# Antibody recognition of an excisionase-family DNA-binding domain

The target was an excisionase-family DNA-binding domain from Bacillota: MDDEILTVAQAAAYLKVSDKTVLKWIKNDKLVASLVGRIYRIKLSDINDYLAANSNGKKGVKSK

The starting binder was an antibody Fv: VH: QVQLVQSGAEVKKPGASVKVSCKASGYNFIHRSIHWVRQAPGQGLEWMGYIFPLVSFAKYNEKFKGKATMTSDTSASTAYMELSSLRSDDTAVYYCARALNEEHYYFGYWGQGTTVTVSS VL: DIVMTQSPSTLSASVGDRVTITCKASQSISSLLAWYQQKPGKAPKLLISDASSLQSGVPSRFSGSGSGTEFTLTISSLQPDDFATYFCQQYEDERLTFGQGTKLEIK

The two are predicted to dock like this:
């Protein structure tokens, strides 16, 4: 329940991708984020949910 | 209770370096950024950057890139800031701080400050 | 950078006075502004977030107002404990900036 909130830069570091990739996922409604001022706020749980939903090699049920 | 305890005062000569520590307790250290703020004598507050321990990610105020290096030691729950090539205008009190909540960068928790004096 | 400009730089007042400190941002920061109090030799203490939200344990004589580019901190009846330096800080942008400070002195 207590959830970490990451910026785009922190999320990119966590995911080992570029900031541009994280922004692309947010803009394409693939990764959930909130914009407050100029800063996207991304819950760590939403990042992990995105990773789980997009795991390779999985068969069967997709997460919602 | 959240507590940030900093290392003691330092007196250095120009050209030296200094490493200030900030030991955190009372929360899960790796999940929250530690920010560094400086205050030159008689001056205001200036944000320097932060270290995010979970992934050892540092973000710097452009002004301090090349001057400051921010790191952390997860096993010691301690953040560090190293200042290199010290000059007299690096004389200041250096604070570590943590945001009050996870969503916004305003600081509810502060270390006691570390005075760094650079004199010839 | 979002430049935060406080006025006045120094304010002399007496116990019981109503005082107002102003903070102006170089561009809109919505309501994403905090106020701090700092006494000599001590770390800043958070007073107000979100321009007007009083922190727990801060006396009700402190209030904040404003949005956009202009903000005020008001102390309705000054007490001896209130003589300190006050800073505003914006958090609309990740590159955080503080006002230069307002020193509140006893007259």
């Amino acid at each position: 329940m207590d959830d970490e909130i990451l910026t785009v830069a922190q999320a990119a570091a966590y995911l080992k991708v570029s900031d541009k990739t994280v922004l692309k996922w947010i803009k394409n409604d693939k990764l959930v984020a909130s914009l407050v001022g100029r800063i996207y706020r991304i819950k760590l749980s939403d990042i992990n949910d995105y990773l789980a939903a997009n795991s390779n090699g999985k068969k069967g049920v997709k997460s919602k | 209770q959240v507590q940030l305890v900093q290392s003691g005062a330092e007196v250095k000569k120009p050209g030296a370096s200094v490493k200030v520590s900030c030991k955190a307790s009372g929360y899960n250290f790796i999940h929250r950024s530690i920010h560094w703020v400086r205050q030159a004598p008689g001056q205001g507050l200036e944000w320097m950057g932060y270290i995010f321990p979970l992934v050892s990610f540092a973000k710097y105020n452009e002004k301090f890139k090349g001057k400051a290096t921010m790191t952390s030691d997860t096993s010691a729950s301690t953040a560090y800031m190293e200042l290199s090539s010290l000059r007299s205008d690096d004389t200041a009190v250096y604070y570590c701080a943590r945001a009050l909540n996870e969503e916004h960068y305003y600081f509810g928790y502060w270390g006691q400050g570390t005075t760094v004096t650079v004199s010839s | 950078d979002i430049v935060m400009t406080q006025s006045p730089s120094t304010l002399s007042a007496s116990v019981g006075d109503r005082v107002t400190i102003t903070c102006k941002a170089s561009q809109s920061i919505s309501s994403l502004l905090a106020w701090y109090q700092q006494k000599p030799g001590k770390a800043p203490k958070l007073l107000i977030s979100d321009a007007s939200s009083l922190q727990s344990g801060v006396p009700s004589r402190f209030s904040g107002s404003g949005s956009g580019t202009e903000f005020t901190l008001t102390i309705s009846s000054l007490q001896p404990d209130d003589f300190a330096t006050y800073f505003c800080q914006q958090y609309e942008d990740e590159r955080l900036t503080f006002g230069q400070g307002t020193k509140l002195e006893i007259k």

The heavy chain covered the target's helical A9, Q10, A13 and Y14 and loop residues E4 to L6. The light chain met T7 and V36 to I39.

Binder residues carry H: (heavy) or L: (light), target residues have no prefix, and numbering is sequential along each chain. All structures and outcomes were computed, not measured.

## H:S33G and L:Y91F

H:S33 in CDR-H1 hydrogen-bonded to Q10, and L:Y91 in CDR-L3 grazed I39. The calculation found little difference, so the start remained the running best. Phenylalanine still grazed I39, while glycine lost an apparently dispensable bond.

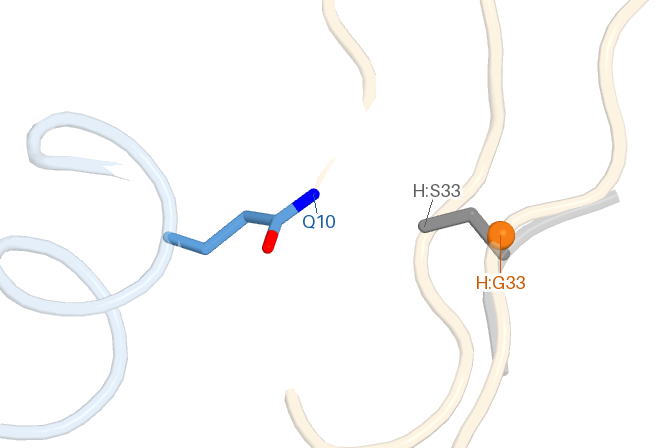
H:S33G near Q10, with the old side chain gray, the new orange and the target blue. In every panel, a dashed line is a polar contact in that particular model; only those that persist from model to model count as bonds in the text.

## L:E92F

L:E92 in CDR-L3 lay against G37 and R38, forming a salt bridge and a backbone hydrogen bond with R38. The edit was predicted to stabilize the complex greatly, giving a new running best. Phenylalanine kept the packing and backbone bond, and L:Q27 gained a hydrogen bond to R38. A ring against glycine and arginine's aliphatic stem may have outweighed the lost salt bridge.

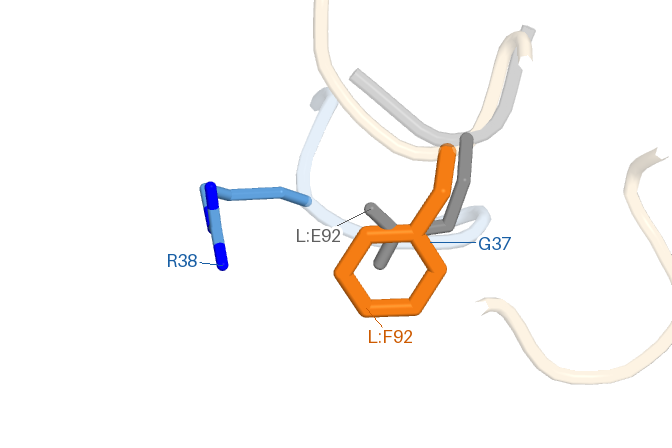
L:E92F beside G37 and R38.

## H:H104K and H:Y105F

In CDR-H3, H:H104 touched V36, while H:Y105 touched T7 and hydrogen-bonded to Q10. The calculation disfavored the pair, which was dropped. Both positions kept their packing, but the bond disappeared; H:E103 also met I5, and L:E94 left T7. Neither edit could be blamed alone.

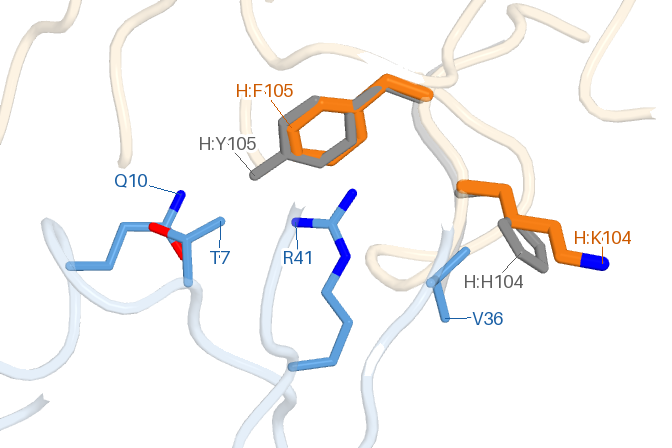
H:H104K and H:Y105F with T7, Q10, V36 and R41.

## H:H31Y

H:H31 in CDR-H1 rested on E4 and hydrogen-bonded to it. Tyrosine was expected to help and was carried forward. It lost the bond but touched both E4 and L44, suggesting that reaching the nonpolar leucine mattered more.

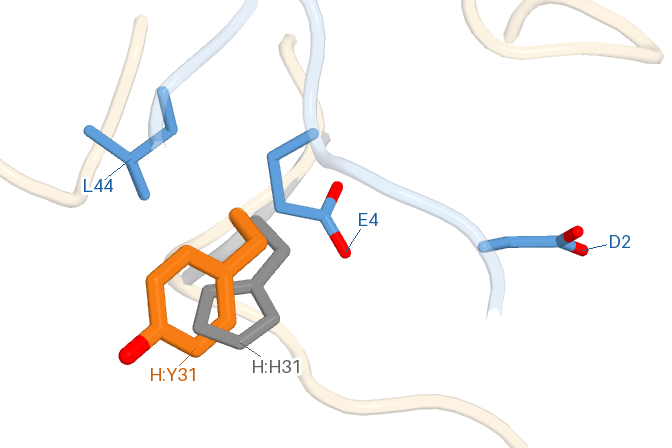
H:H31Y with D2, E4 and L44.

## L:S30E

L:S30 in CDR-L1 had no persistent target contact. The edit was predicted to be neutral and was not kept. Glutamate only brushed G37, probably too lightly to matter.

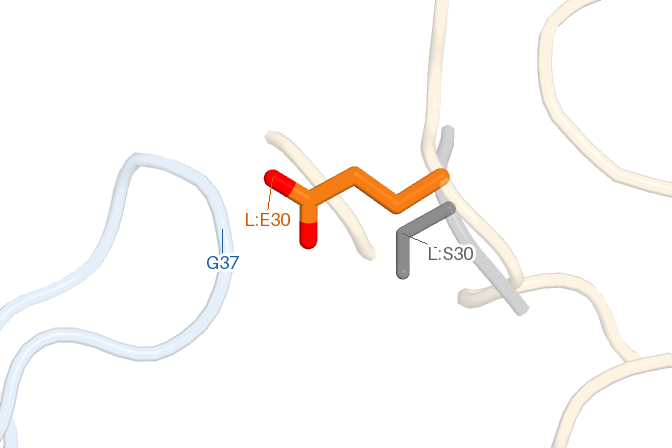
L:S30E near G37.

## H:Y31N and H:E102W

H:Y31 touched E4 and L44. H:E102 in CDR-H3 contacted I5 and made a backbone hydrogen bond to R41, but sat near the like-charged E4. This variant was predicted to destabilize the complex and was set aside. Asparagine lost L44, tryptophan kept only I5, and H:Y105 lost its Q10 bond. Together, these losses may have exceeded any relief of repulsion.

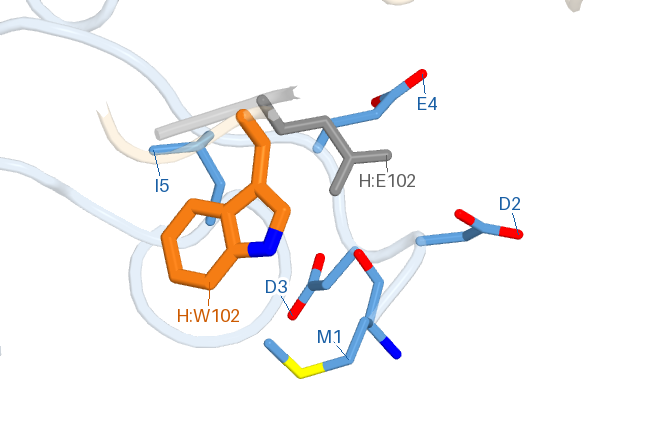
H:E102W beside target residues M1 to I5.

## H:E102W and L:E94W

H:E102 again started beside E4, I5 and R41, while L:E94 in CDR-L3 touched T7 and I39. The calculation strongly disfavored the pair, and the running best stood. The tryptophans retained only I5 and I39, respectively. Although H:K59 reached A9, H:Y50 lost its Q10 bond and L:R95 approached the like-charged R38. The added bulk may have shifted the interface.

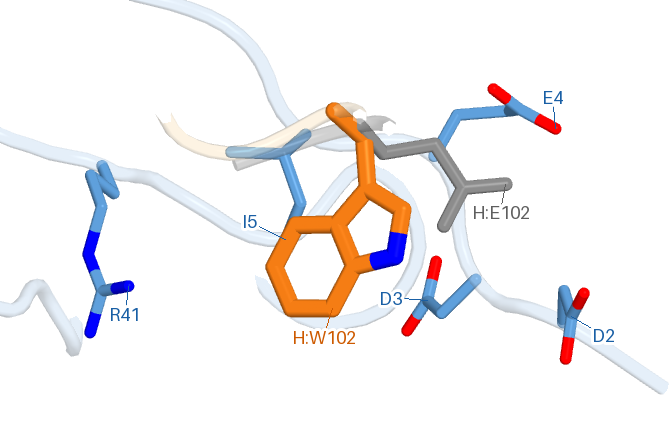
H:E102W with D2 to I5 and R41.

## H:F57L and H:E102Q

H:F57 in CDR-H2 covered A9, Q10 and A13, and H:E102 still lay on I5, close to E4. Favored by the calculation, this variant became the running best. Leucine covered the same residues, although H:Y50 stopped packing against Q10. Glutamine touched E4 and I5, hydrogen-bonding to E4 and the I5 backbone. Replacing a repelled carboxylate with a hydrogen-bond donor plausibly helped, but neither edit was tested alone.

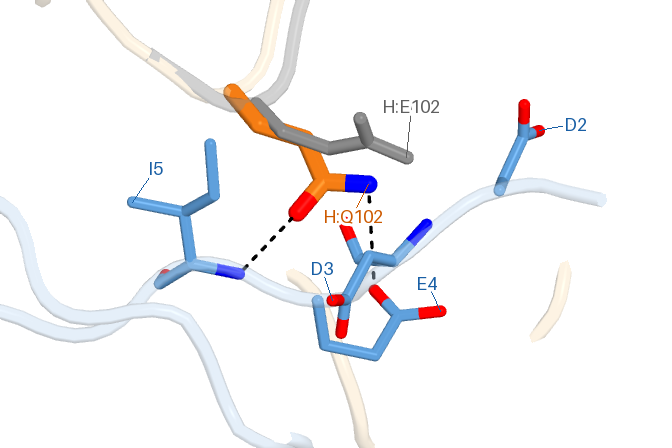
H:E102Q with D2, D3, E4 and I5.

## H:Q102V and L:F92W

H:Q102 bonded to E4 and I5, and L:F92 lay against G37 and R38. These edits were expected to hurt and were dropped. Tryptophan preserved the phenylalanine's contacts, whereas valine merely touched I5. Lost hydrogen bonds were a likely cause, though the larger ring may have contributed.

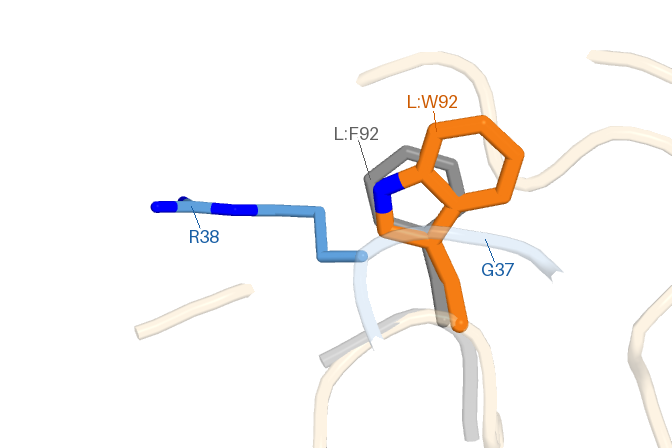
L:F92W beside G37 and R38.

## H:Y105L and L:Y91M

H:Y105 hydrogen-bonded to Q10, and L:Y91 skimmed I39. The pair was predicted to stabilize the complex and joined the running best. Leucine lost the bond and only grazed I39, methionine brushed V36 and I39, and H:H104 left V36. These contacts did not explain the gain.

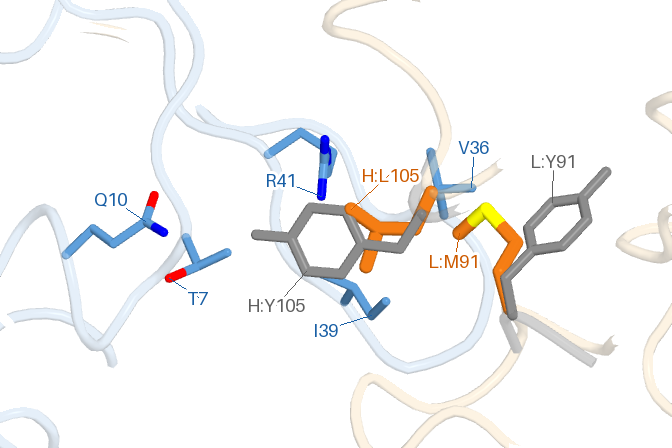
H:Y105L and L:Y91M with T7, Q10, V36, I39 and R41.

## H:Y31N

H:Y31 spanned E4 and L44. On its own, asparagine was expected to hurt, so tyrosine stayed. The shorter side chain reached only E4, as histidine had, supporting a role for the L44 contact.

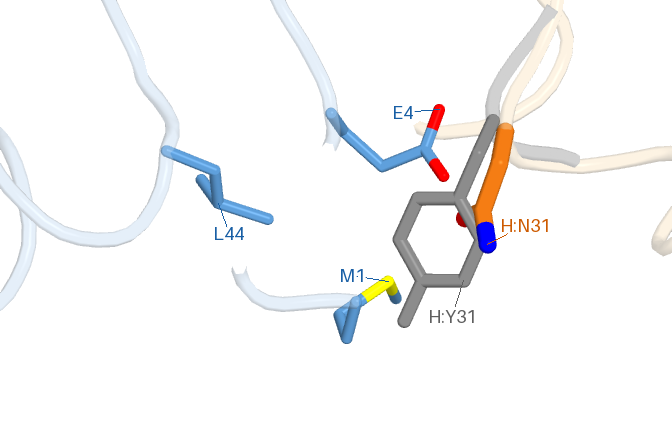
H:Y31N with M1, E4 and L44.

## H:F52T and H:L54I

In CDR-H2, H:F52 sat against L6 and Q10, and H:L54 against Y14. The variant was predicted to destabilize the complex greatly and was discarded. Threonine touched and hydrogen-bonded to Q10 but lost L6, while isoleucine scarcely reached Y14. The polar bond apparently could not replace nonpolar packing.

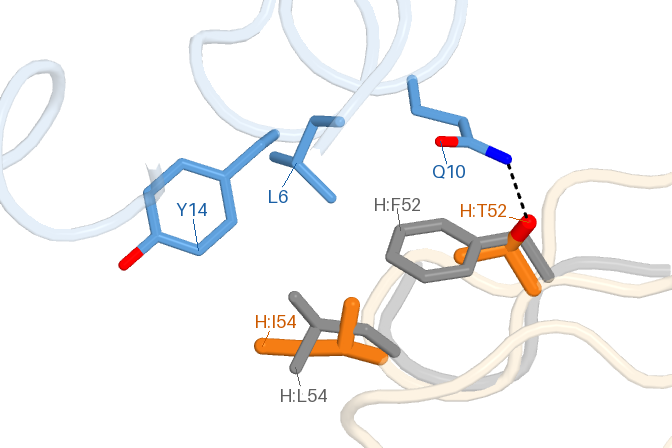
H:F52T and H:L54I with L6, Q10 and Y14.

## L:F92Y

L:F92 covered G37 and R38 and bonded to the R38 backbone. The calculation had no clear preference, so phenylalanine remained. Tyrosine kept these contacts, and H:E103 met I5. The hydroxyl seemed to add little.

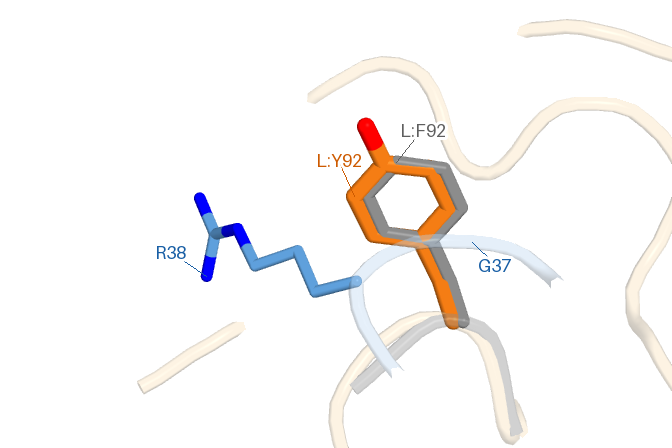
L:F92Y beside G37 and R38.

## L:S30G

L:S30 lacked a steady partner. Glycine was expected neither to help nor to hurt and was not adopted. It too made no lasting contact, consistent with a peripheral position.

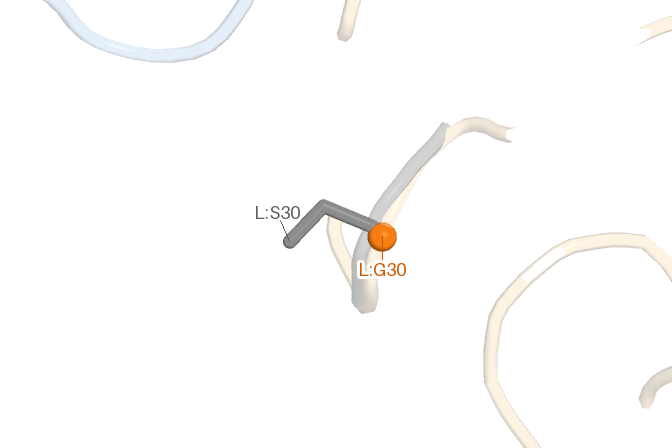
L:S30G, with no target residue close enough to draw.

## H:F52W

H:F52 rested on L6 and Q10. The calculation disfavored tryptophan, leaving the running best unchanged. The ring added contact with Y14, but H:Y50 lost its Q10 bond, perhaps through crowding.

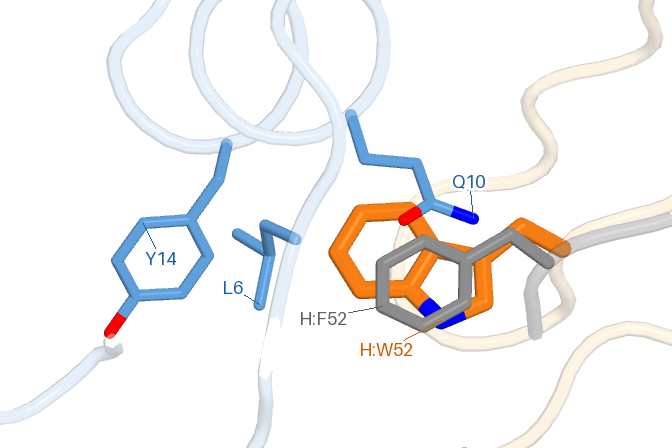
H:F52W with L6, Q10 and Y14.

## The final design

The overall best carried H:H31Y, H:F57L, H:E102Q, H:Y105L, L:Y91M and L:E92F. The calculation strongly favored it over the start, and its interface was confidently predicted.

Its sequence was: VH: QVQLVQSGAEVKKPGASVKVSCKASGYNFIYRSIHWVRQAPGQGLEWMGYIFPLVSLAKYNEKFKGKATMTSDTSASTAYMELSSLRSDDTAVYYCARALNQEHLYFGYWGQGTTVTVSS VL: DIVMTQSPSTLSASVGDRVTITCKASQSISSLLAWYQQKPGKAPKLLISDASSLQSGVPSRFSGSGSGTEFTLTISSLQPDDFATYFCQQMFDERLTFGQGTKLEIK

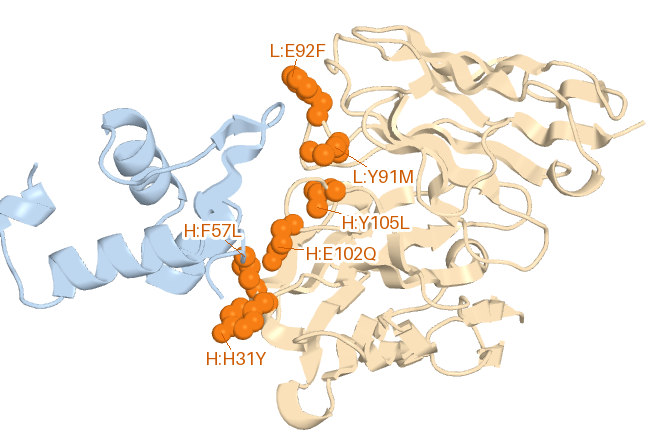
The final complex, with the target pale blue, the binder pale orange and side chains changed from the start as orange spheres.

## What the target wants from a binder

The predictions favored aromatic packing at three positions: phenylalanine or tyrosine at L:92 against G37 and R38, tyrosine at H:31 reaching L44, and phenylalanine at H:52 against L6 and Q10. The best design also covered A9, A13 and Y14 with aliphatic side chains at H:54, H:55 and H:57.

With evidence only from paired edits, the predictions also favored a neutral hydrogen-bonding glutamine at H:102 beside E4, and leucine at H:105 with methionine at L:91.

They argued against asparagine at H:31 and tryptophan at H:52. Disfavored combinations included threonine at H:52 with isoleucine at H:54, lysine at H:104 with phenylalanine at H:105, and every pair placing tryptophan or valine at H:102, especially the one with tryptophan at L:94.